# Reshaping a nanobody against initiation factor IF-1

The surface this nanobody covers on bacterial translation initiation factor IF-1 is a patchwork of strands and loops. Hydrophobic side chains lie beside a histidine, a nearby loop presents a proline and a tyrosine, and charged residues round out the site.

The target sequence: MSKKDVIRARGEVTEVLPDSMYRVKLDNDHDALCVASGRMRKNFIRVVVGDRVVVEFSPYDLTRGRIVYRET

The starting nanobody: QVQLVESGGGLVQAGGSLRLSCAASGFTFGIKHDAWFRRAPGKEREFVAAIKISDGVTFYTDSVKGRFTISRDHAKNTVSLQMNSLRPEDTAVYYCATADPSTKKLYWGQGTRVTVSA

Backbone model:
């Protein structure tokens, strides 16, 4: 299996939730429940409502994702 | 077990079109997500497009957005990738993939080669 067999999308954070969870409205209008990546949490990268983010999804579940990058 | 067979690859000139197809068979129930990935020579496999079967929502990597269209035919249990306005950079082996919800395994086809000549 390839190291990066993931589905990638961009969107905007619409809600900050407890336990480093977020709702993200993707550019295709899909709503996803996301967690911040371990790397972002380790580096204290704050994500707030309105931030544009890159989200990765496992091919197994397109309803839950991981925020891997804050674009702005 | 889920089995995937891709077809529709070939040689095409830049600006041309191809339609890839992936036939899936299996005996599991549940909701699946179908996707296309590609591997260009000397590069890592990358995501191209995905479709969520339950509601038809589509996902595309930026470099193909507006040019490629993923679709699913529920009656035939197939997923297709319509590739328009092809560029030499689209040259790759294209793989379909699906998750089997009963075994939680990701299944891959063997790939179909697409070559886009200048």

Residues are numbered sequentially along each chain, not by an antibody scheme. Every structure and binding change here is a computational prediction, not an observation. Each round modifies the current lead, the best design so far.

## Round 1: H33M and K104M

Here H33M and K104M are examined. In the binder's CDR1 loop, His33 rests against target Tyr60 and Leu62, while Lys104 in CDR3 grazes that tyrosine. Predicted binding is essentially unaffected, so the starting design stays.

Met33 meets target Ile7, Pro59 and Leu62, and Met104 lies against Tyr60 with a backbone hydrogen bond. Binder Val57 loses target His30, so gains and losses may cancel.

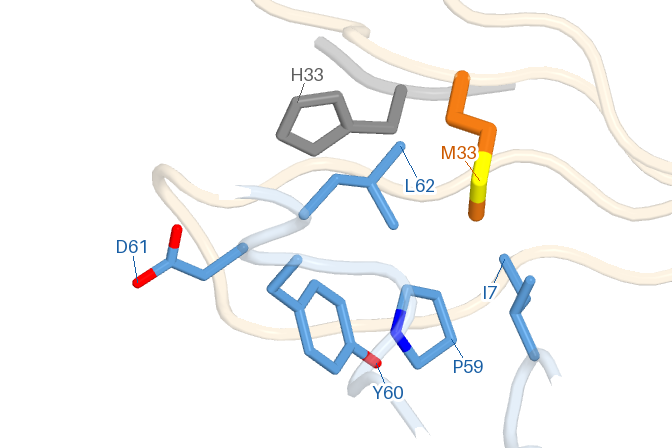
H33M beside target Ile7, Pro59, Tyr60 and Leu62, with the old side chain gray, the new one orange and target residues blue. Dashes in these pictures mark polar contacts in a single prediction; a bond that most other predictions lack is treated as absent in the text.

## Round 2: V57D and F59Y

Consider V57D and F59Y in CDR2. Val57 touches target His30, and Phe59 sits against target Ile7, Leu26, His30 and Leu62. Relative to the current lead, predicted affinity is lowered, and both are dropped.

No reliable bound arrangement emerges. Adding a charge and a hydroxyl near a largely oily patch may be costly.

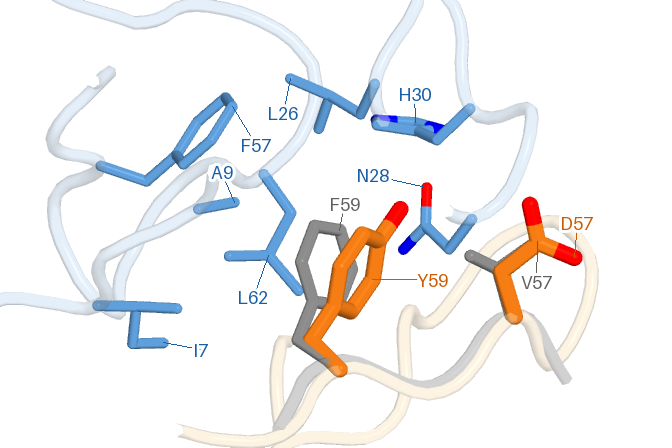
V57D and F59Y laid onto the earlier design's pose, near target Ile7, Leu26, His30 and Leu62.

## Round 3: D34T and K52I

Binder Asp34 has no lasting target contact, while Lys52 in CDR2 leans on target His30. Together, D34T and K52I are predicted to improve binding, and both are carried forward.

Ile52 keeps His30 and reaches target Leu62, and binder Phe37 gains target Pro59, although His33 loses target Tyr60. A hydrophobic side chain plausibly suits this spot better than lysine, but Thr34 could contribute indirectly.

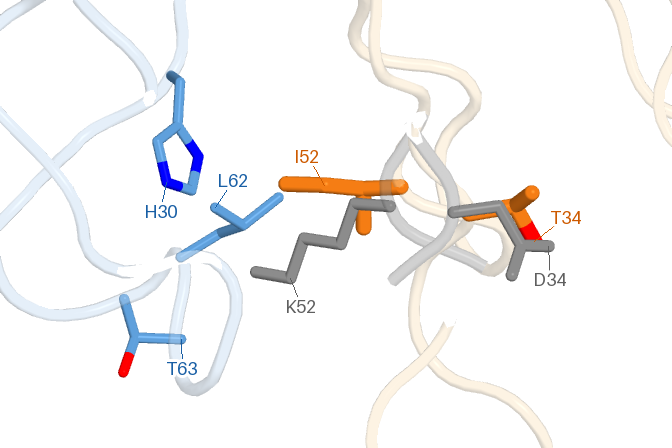
K52I and D34T with target His30, Leu62 and Thr63.

## Round 4: V57I

Binder Val57 now contacts target Asn28 and His30. The V57I change increases the binder's computed affinity and joins the lead.

Ile57 has the same partners, so its extra carbon probably just fills the space more snugly.

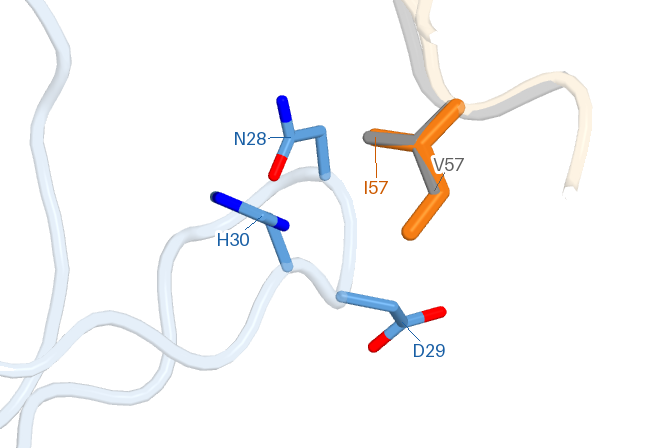
V57I beside target Asn28, Asp29 and His30.

## Round 5: T58N and L106F

Binder Thr58 makes a backbone hydrogen bond to target Asn28, and Leu106 in CDR3 covers target Pro59 and Tyr60. T58N with L106F is a predicted loss for binding and is set aside.

Asn58 preserves the bond and Phe106 adds target Met1, but binder Ile57 loses target Asn28. Either change might disturb the fit.

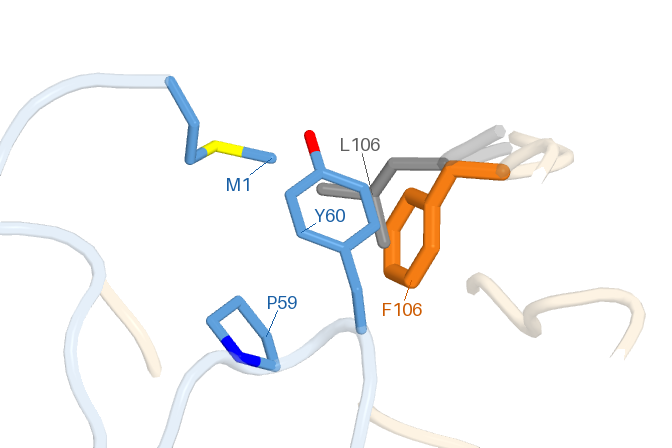
L106F with target Met1, Pro59 and Tyr60.

## Round 6: I57T, A99I and K104V

Here I57T, A99I and K104V are examined. Binder Ile57 lies against target Asn28 and His30; in CDR3, Ala99 contacts target Tyr60 and Lys104 skims it. Modelled binding is greatly diminished, and the lead stands.

The variant has no convincing placement on the target. Crowding at binder position 99 and poorer packing at 57 are both possible.

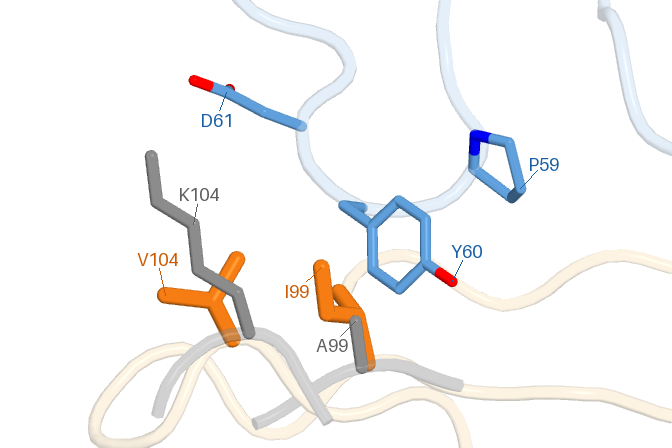
A99I and K104V laid onto the earlier design's pose, near target Pro59, Tyr60 and Asp61.

## Round 7: I52N and L106V

Consider I52N and L106V. Binder Ile52 touches target His30, and Leu106 touches target Pro59 and Tyr60. Expected affinity falls far below that of the current lead, so neither is kept.

Asn52 only brushes target Leu62, and Val106 has no steady partner. Losing hydrophobic packing in both loops likely explains the drop.

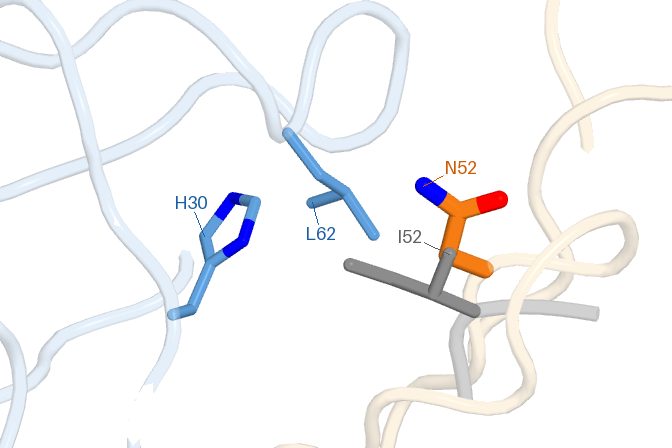
I52N beside target His30 and Leu62.

## Round 8: I52F and L106Y

I52F and L106Y put aromatic rings at the same binder positions, facing target His30 and the Pro59 and Tyr60 pair respectively. They are predicted to impair binding severely and are discarded.

The complex cannot be modelled with confidence. One or both rings may be too bulky.

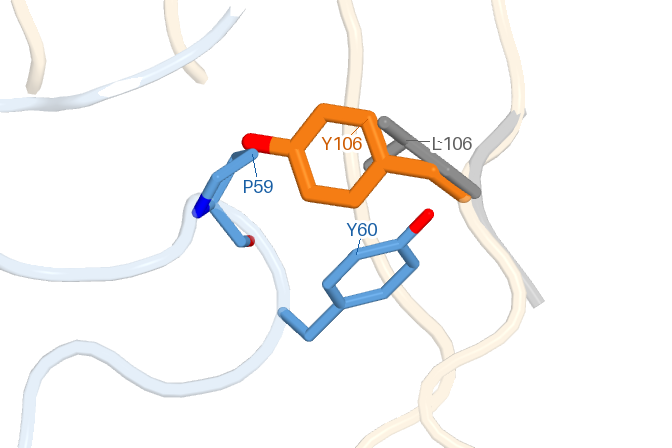
L106Y laid onto the earlier design's pose, by target Pro59 and Tyr60.

## Round 9: F59G

In the current lead, Phe59 nestles among target Ile7, Ala9, Leu26, His30, Phe57 and Leu62. The F59G change sharply decreases the binder's predicted affinity, so phenylalanine stays.

No dependable binding position remains. Glycine has no side chain and presumably leaves this hydrophobic patch unfilled.

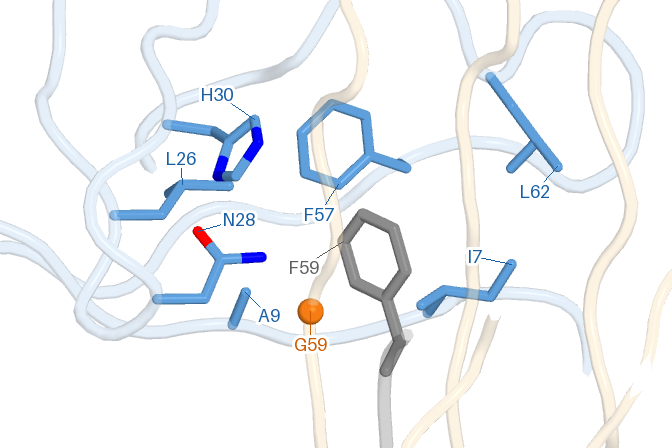
F59G among target Ile7, Ala9, Leu26, His30, Phe57 and Leu62.

## Round 10: H33W, A99M and L106I

Binder His33 hydrogen-bonds to the backbone of target Pro59 and touches Leu62. Binder Ala99 and Leu106 both meet target Tyr60, with Leu106 also on Pro59. Combining H33W, A99M and L106I is a large computed loss for binding, and none is retained.

The bound geometry becomes uncertain. Tryptophan and methionine may overcrowd the target loop, though no change is isolated.

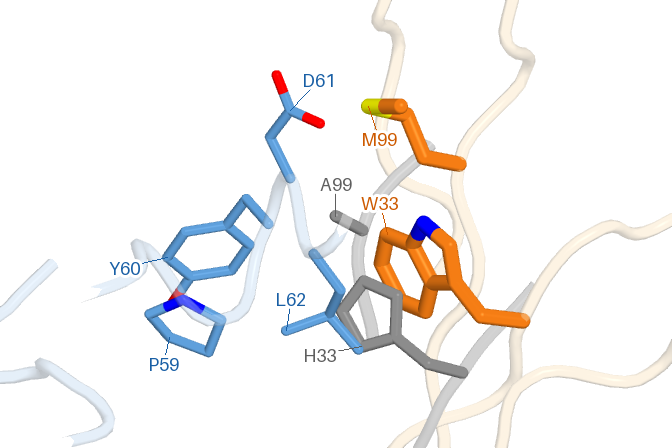
H33W and A99M with target Pro59, Tyr60, Asp61 and Leu62.

## Round 11: T103E

Here T103E is examined, at a CDR3 residue with no persistent target contact. Predicted binding is about the same, and the lead is unchanged.

Glu103 finds no steady partner either, which probably explains the indifference.

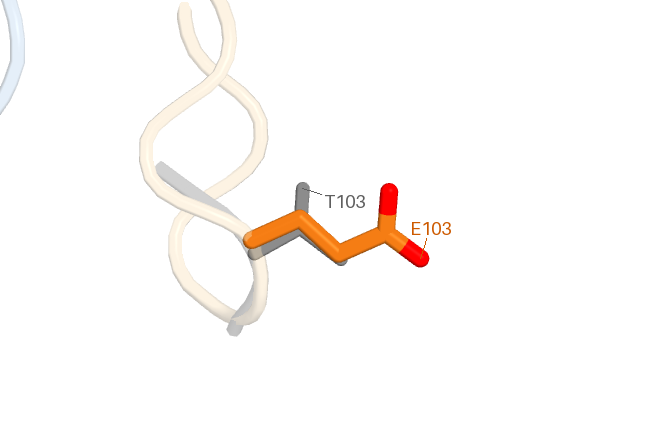
T103E, with no target residue near enough to draw.

## Round 12: F59H

Consider F59H, which replaces the binder ring seated among target Ile7, Leu26, Leu62 and their neighbours. Modelled affinity is lowered steeply, and the change is dropped.

No well-defined complex results. Histidine is aromatic but smaller and more polar, suggesting that a ring alone does not satisfy this patch.

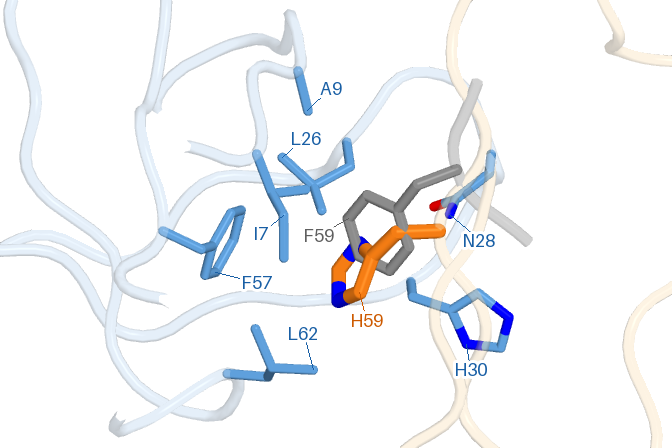
F59H among target Ile7, Leu26, His30, Phe57 and Leu62.

## Round 13: F59V, K104V and K105V

Binder Phe59 fills the hydrophobic patch, while Lys104 and Lys105 lightly touch target Tyr60. F59V, K104V and K105V together are expected to impair binding badly, so the lead holds.

The variant cannot be placed reliably. Valine may be too short to stand in for phenylalanine, though the lysine replacements could also matter.

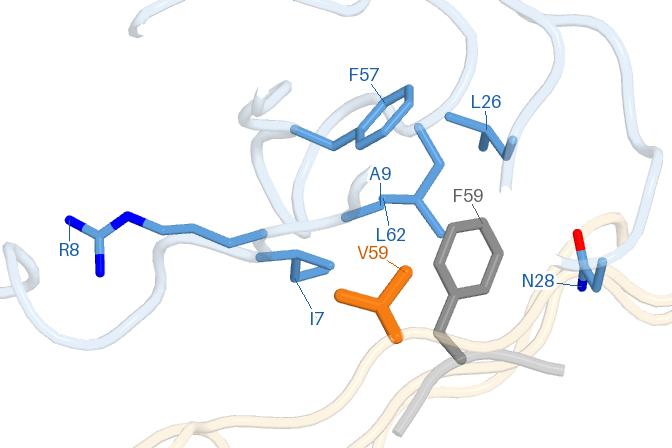
F59V with target Ile7, Ala9, Leu26, Phe57 and Leu62.

## Round 14: D55S, D100L and T103E

Asp55 in CDR2, and Asp100 and Thr103 in CDR3, all lack stable target contacts. Within the binder, D55S, D100L and T103E increase predicted affinity, and all enter the lead.

Of the new residues, only Glu103 even grazes the target, at Tyr60. Elsewhere, binder Lys32 gains a hydrogen bond to that tyrosine's backbone, His33 regains contact with it, and Ile52 meets target Leu62, while Phe37 loses target Pro59. The loops may settle differently. Since T103E alone was neutral, at least one aspartate replacement seems necessary.

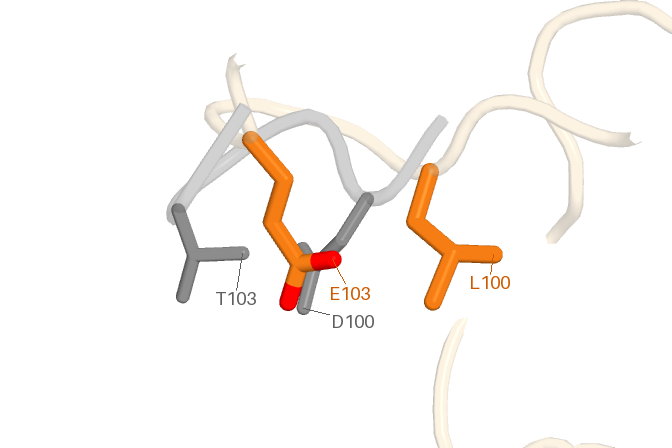
T103E and D100L, with no target residue close enough to show.

## Round 15: A99V

Binder Ala99 sits against target Tyr60. A99V is a large predicted loss for binding, and alanine remains.

Val99 makes only glancing contact with target Pro59 and Tyr60, and binder Lys32, His33 and Lys104 all lose their hold on the tyrosine. The branched side chain appears to wedge the surfaces apart.

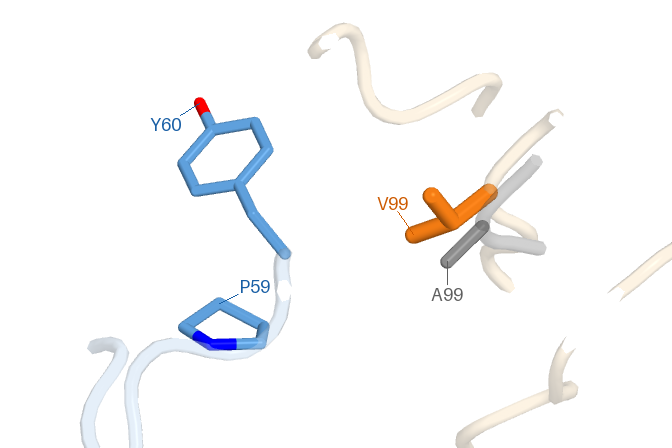
A99V beside target Pro59 and Tyr60.

## Round 16: K32R, A50L and L106V

Here K32R, A50L and L106V are examined. Binder Lys32 bonds to the backbone of target Tyr60, Ala50 skims target Leu62, and Leu106 covers target Pro59 and Tyr60. Computed binding is much diminished, and none is kept.

Leu50 now presses on Leu62, but Arg32 loses the bond, Val106 loses Pro59, and binder Lys104 leaves Tyr60. A looser grip on that loop likely outweighs the added packing.

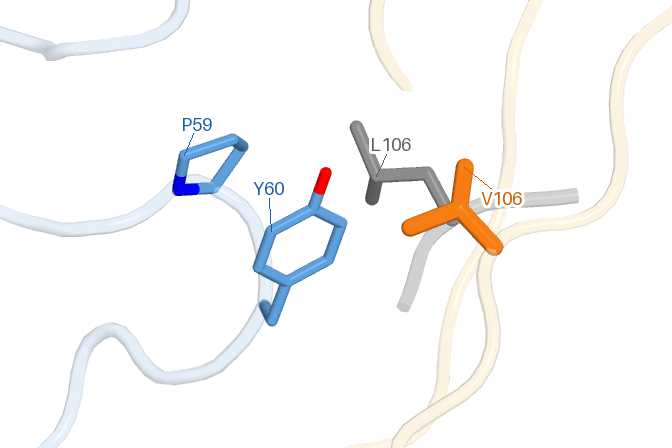
L106V beside target Pro59 and Tyr60.

## Round 17: K104D

Consider K104D, where the binder's lysine now lies against target Tyr60. Predicted affinity is lowered relative to the current lead, which stays.

Asp104 scarcely reaches the tyrosine, and binder His33 and Ala99 lose it too. Long, uncharged methionine was tolerated alongside H33M, so aspartate's shortness or negative charge may be responsible.

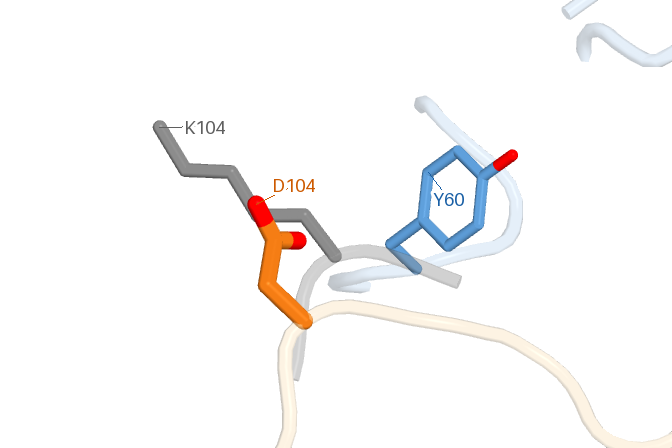
K104D next to target Tyr60.

## Round 18: H33M, F59I and K104I

Binder His33 engages target Pro59, Tyr60 and Leu62, Phe59 occupies the hydrophobic patch, and Lys104 flanks target Tyr60. H33M, F59I and K104I are predicted to impair binding greatly and are left behind.

No trustworthy bound structure appears. Losing the phenylalanine is the likeliest cause, given earlier rounds, but the other changes may contribute.

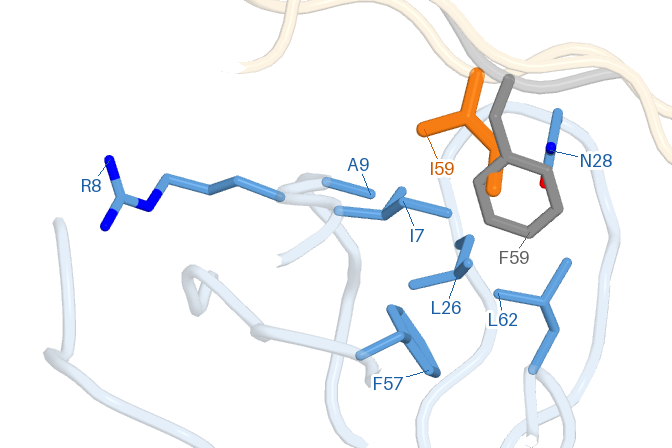
F59I with target Ile7, Ala9, Leu26, Phe57 and Leu62.

## Round 19: K32N and E103N

Binder Lys32 hydrogen-bonds to the backbone of target Tyr60, a residue that Glu103 just brushes. K32N with E103N is a heavy modelled loss for binding and is not adopted.

Neither asparagine holds a target contact, and binder His33, Ala99 and Lys104 lose Tyr60, although Phe37 regains target Pro59. Asn32 may be too short to tether the loop.

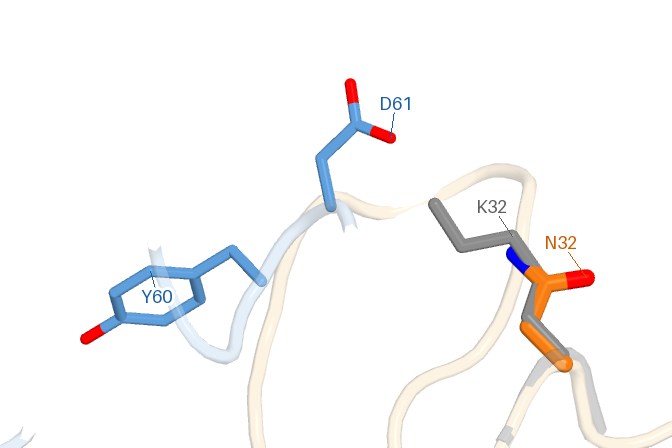
K32N near target Tyr60 and Asp61.

## The resulting design

The overall best is the round 14 design, carrying D34T, K52I, D55S, V57I, D100L and T103E. It is predicted to bind far better than the starting nanobody, with a confidently modelled interface.

Its sequence: QVQLVESGGGLVQAGGSLRLSCAASGFTFGIKHTAWFRRAPGKEREFVAAIIISSGITFYTDSVKGRFTISRDHAKNTVSLQMNSLRPEDTAVYYCATALPSEKKLYWGQGTRVTVSA

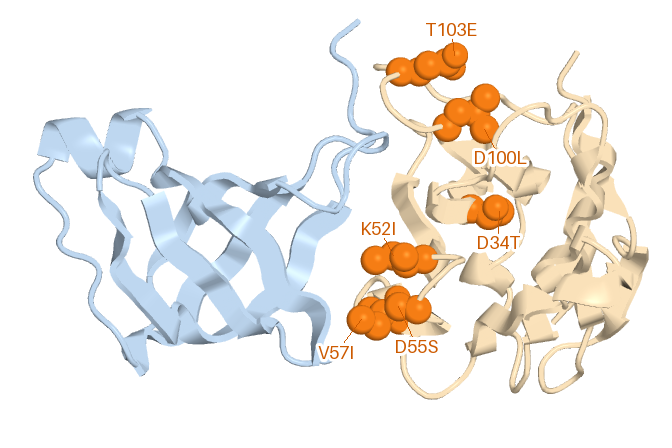
The whole final complex, with the target pale blue, the binder pale orange and side chains that differ from the start as orange spheres.

## What IF-1 wants from a binder

The predictions favor a large, nonpolar ring at binder position 59, against target Ile7, Ala9, Leu26, His30 and Leu62. Every variant replacing this phenylalanine fares worse. Nearby, they favor isoleucine at binder position 57 and, less certainly, at 52, both against target His30.

Around target Pro59 and Tyr60, they favor a close fit: small Ala99, a long side chain such as Lys104, hydrophobic Leu106, and hydrogen bonds from Lys32 and His33 to the target backbone. The evidence for binder positions 32, 33 and 106 comes only from combined changes. Framework salt bridges, from binder Arg45 to target Asp5 and from binder Asp62 to target Arg10, appear in both the starting and final designs but go untested.

The predictions argue against shrinking binder Phe59 or making it polar, enlarging Ala99, and placing aspartate at 104. They also counsel caution with Lys32 and Leu106, since every variant replacing either is expected to bind more weakly.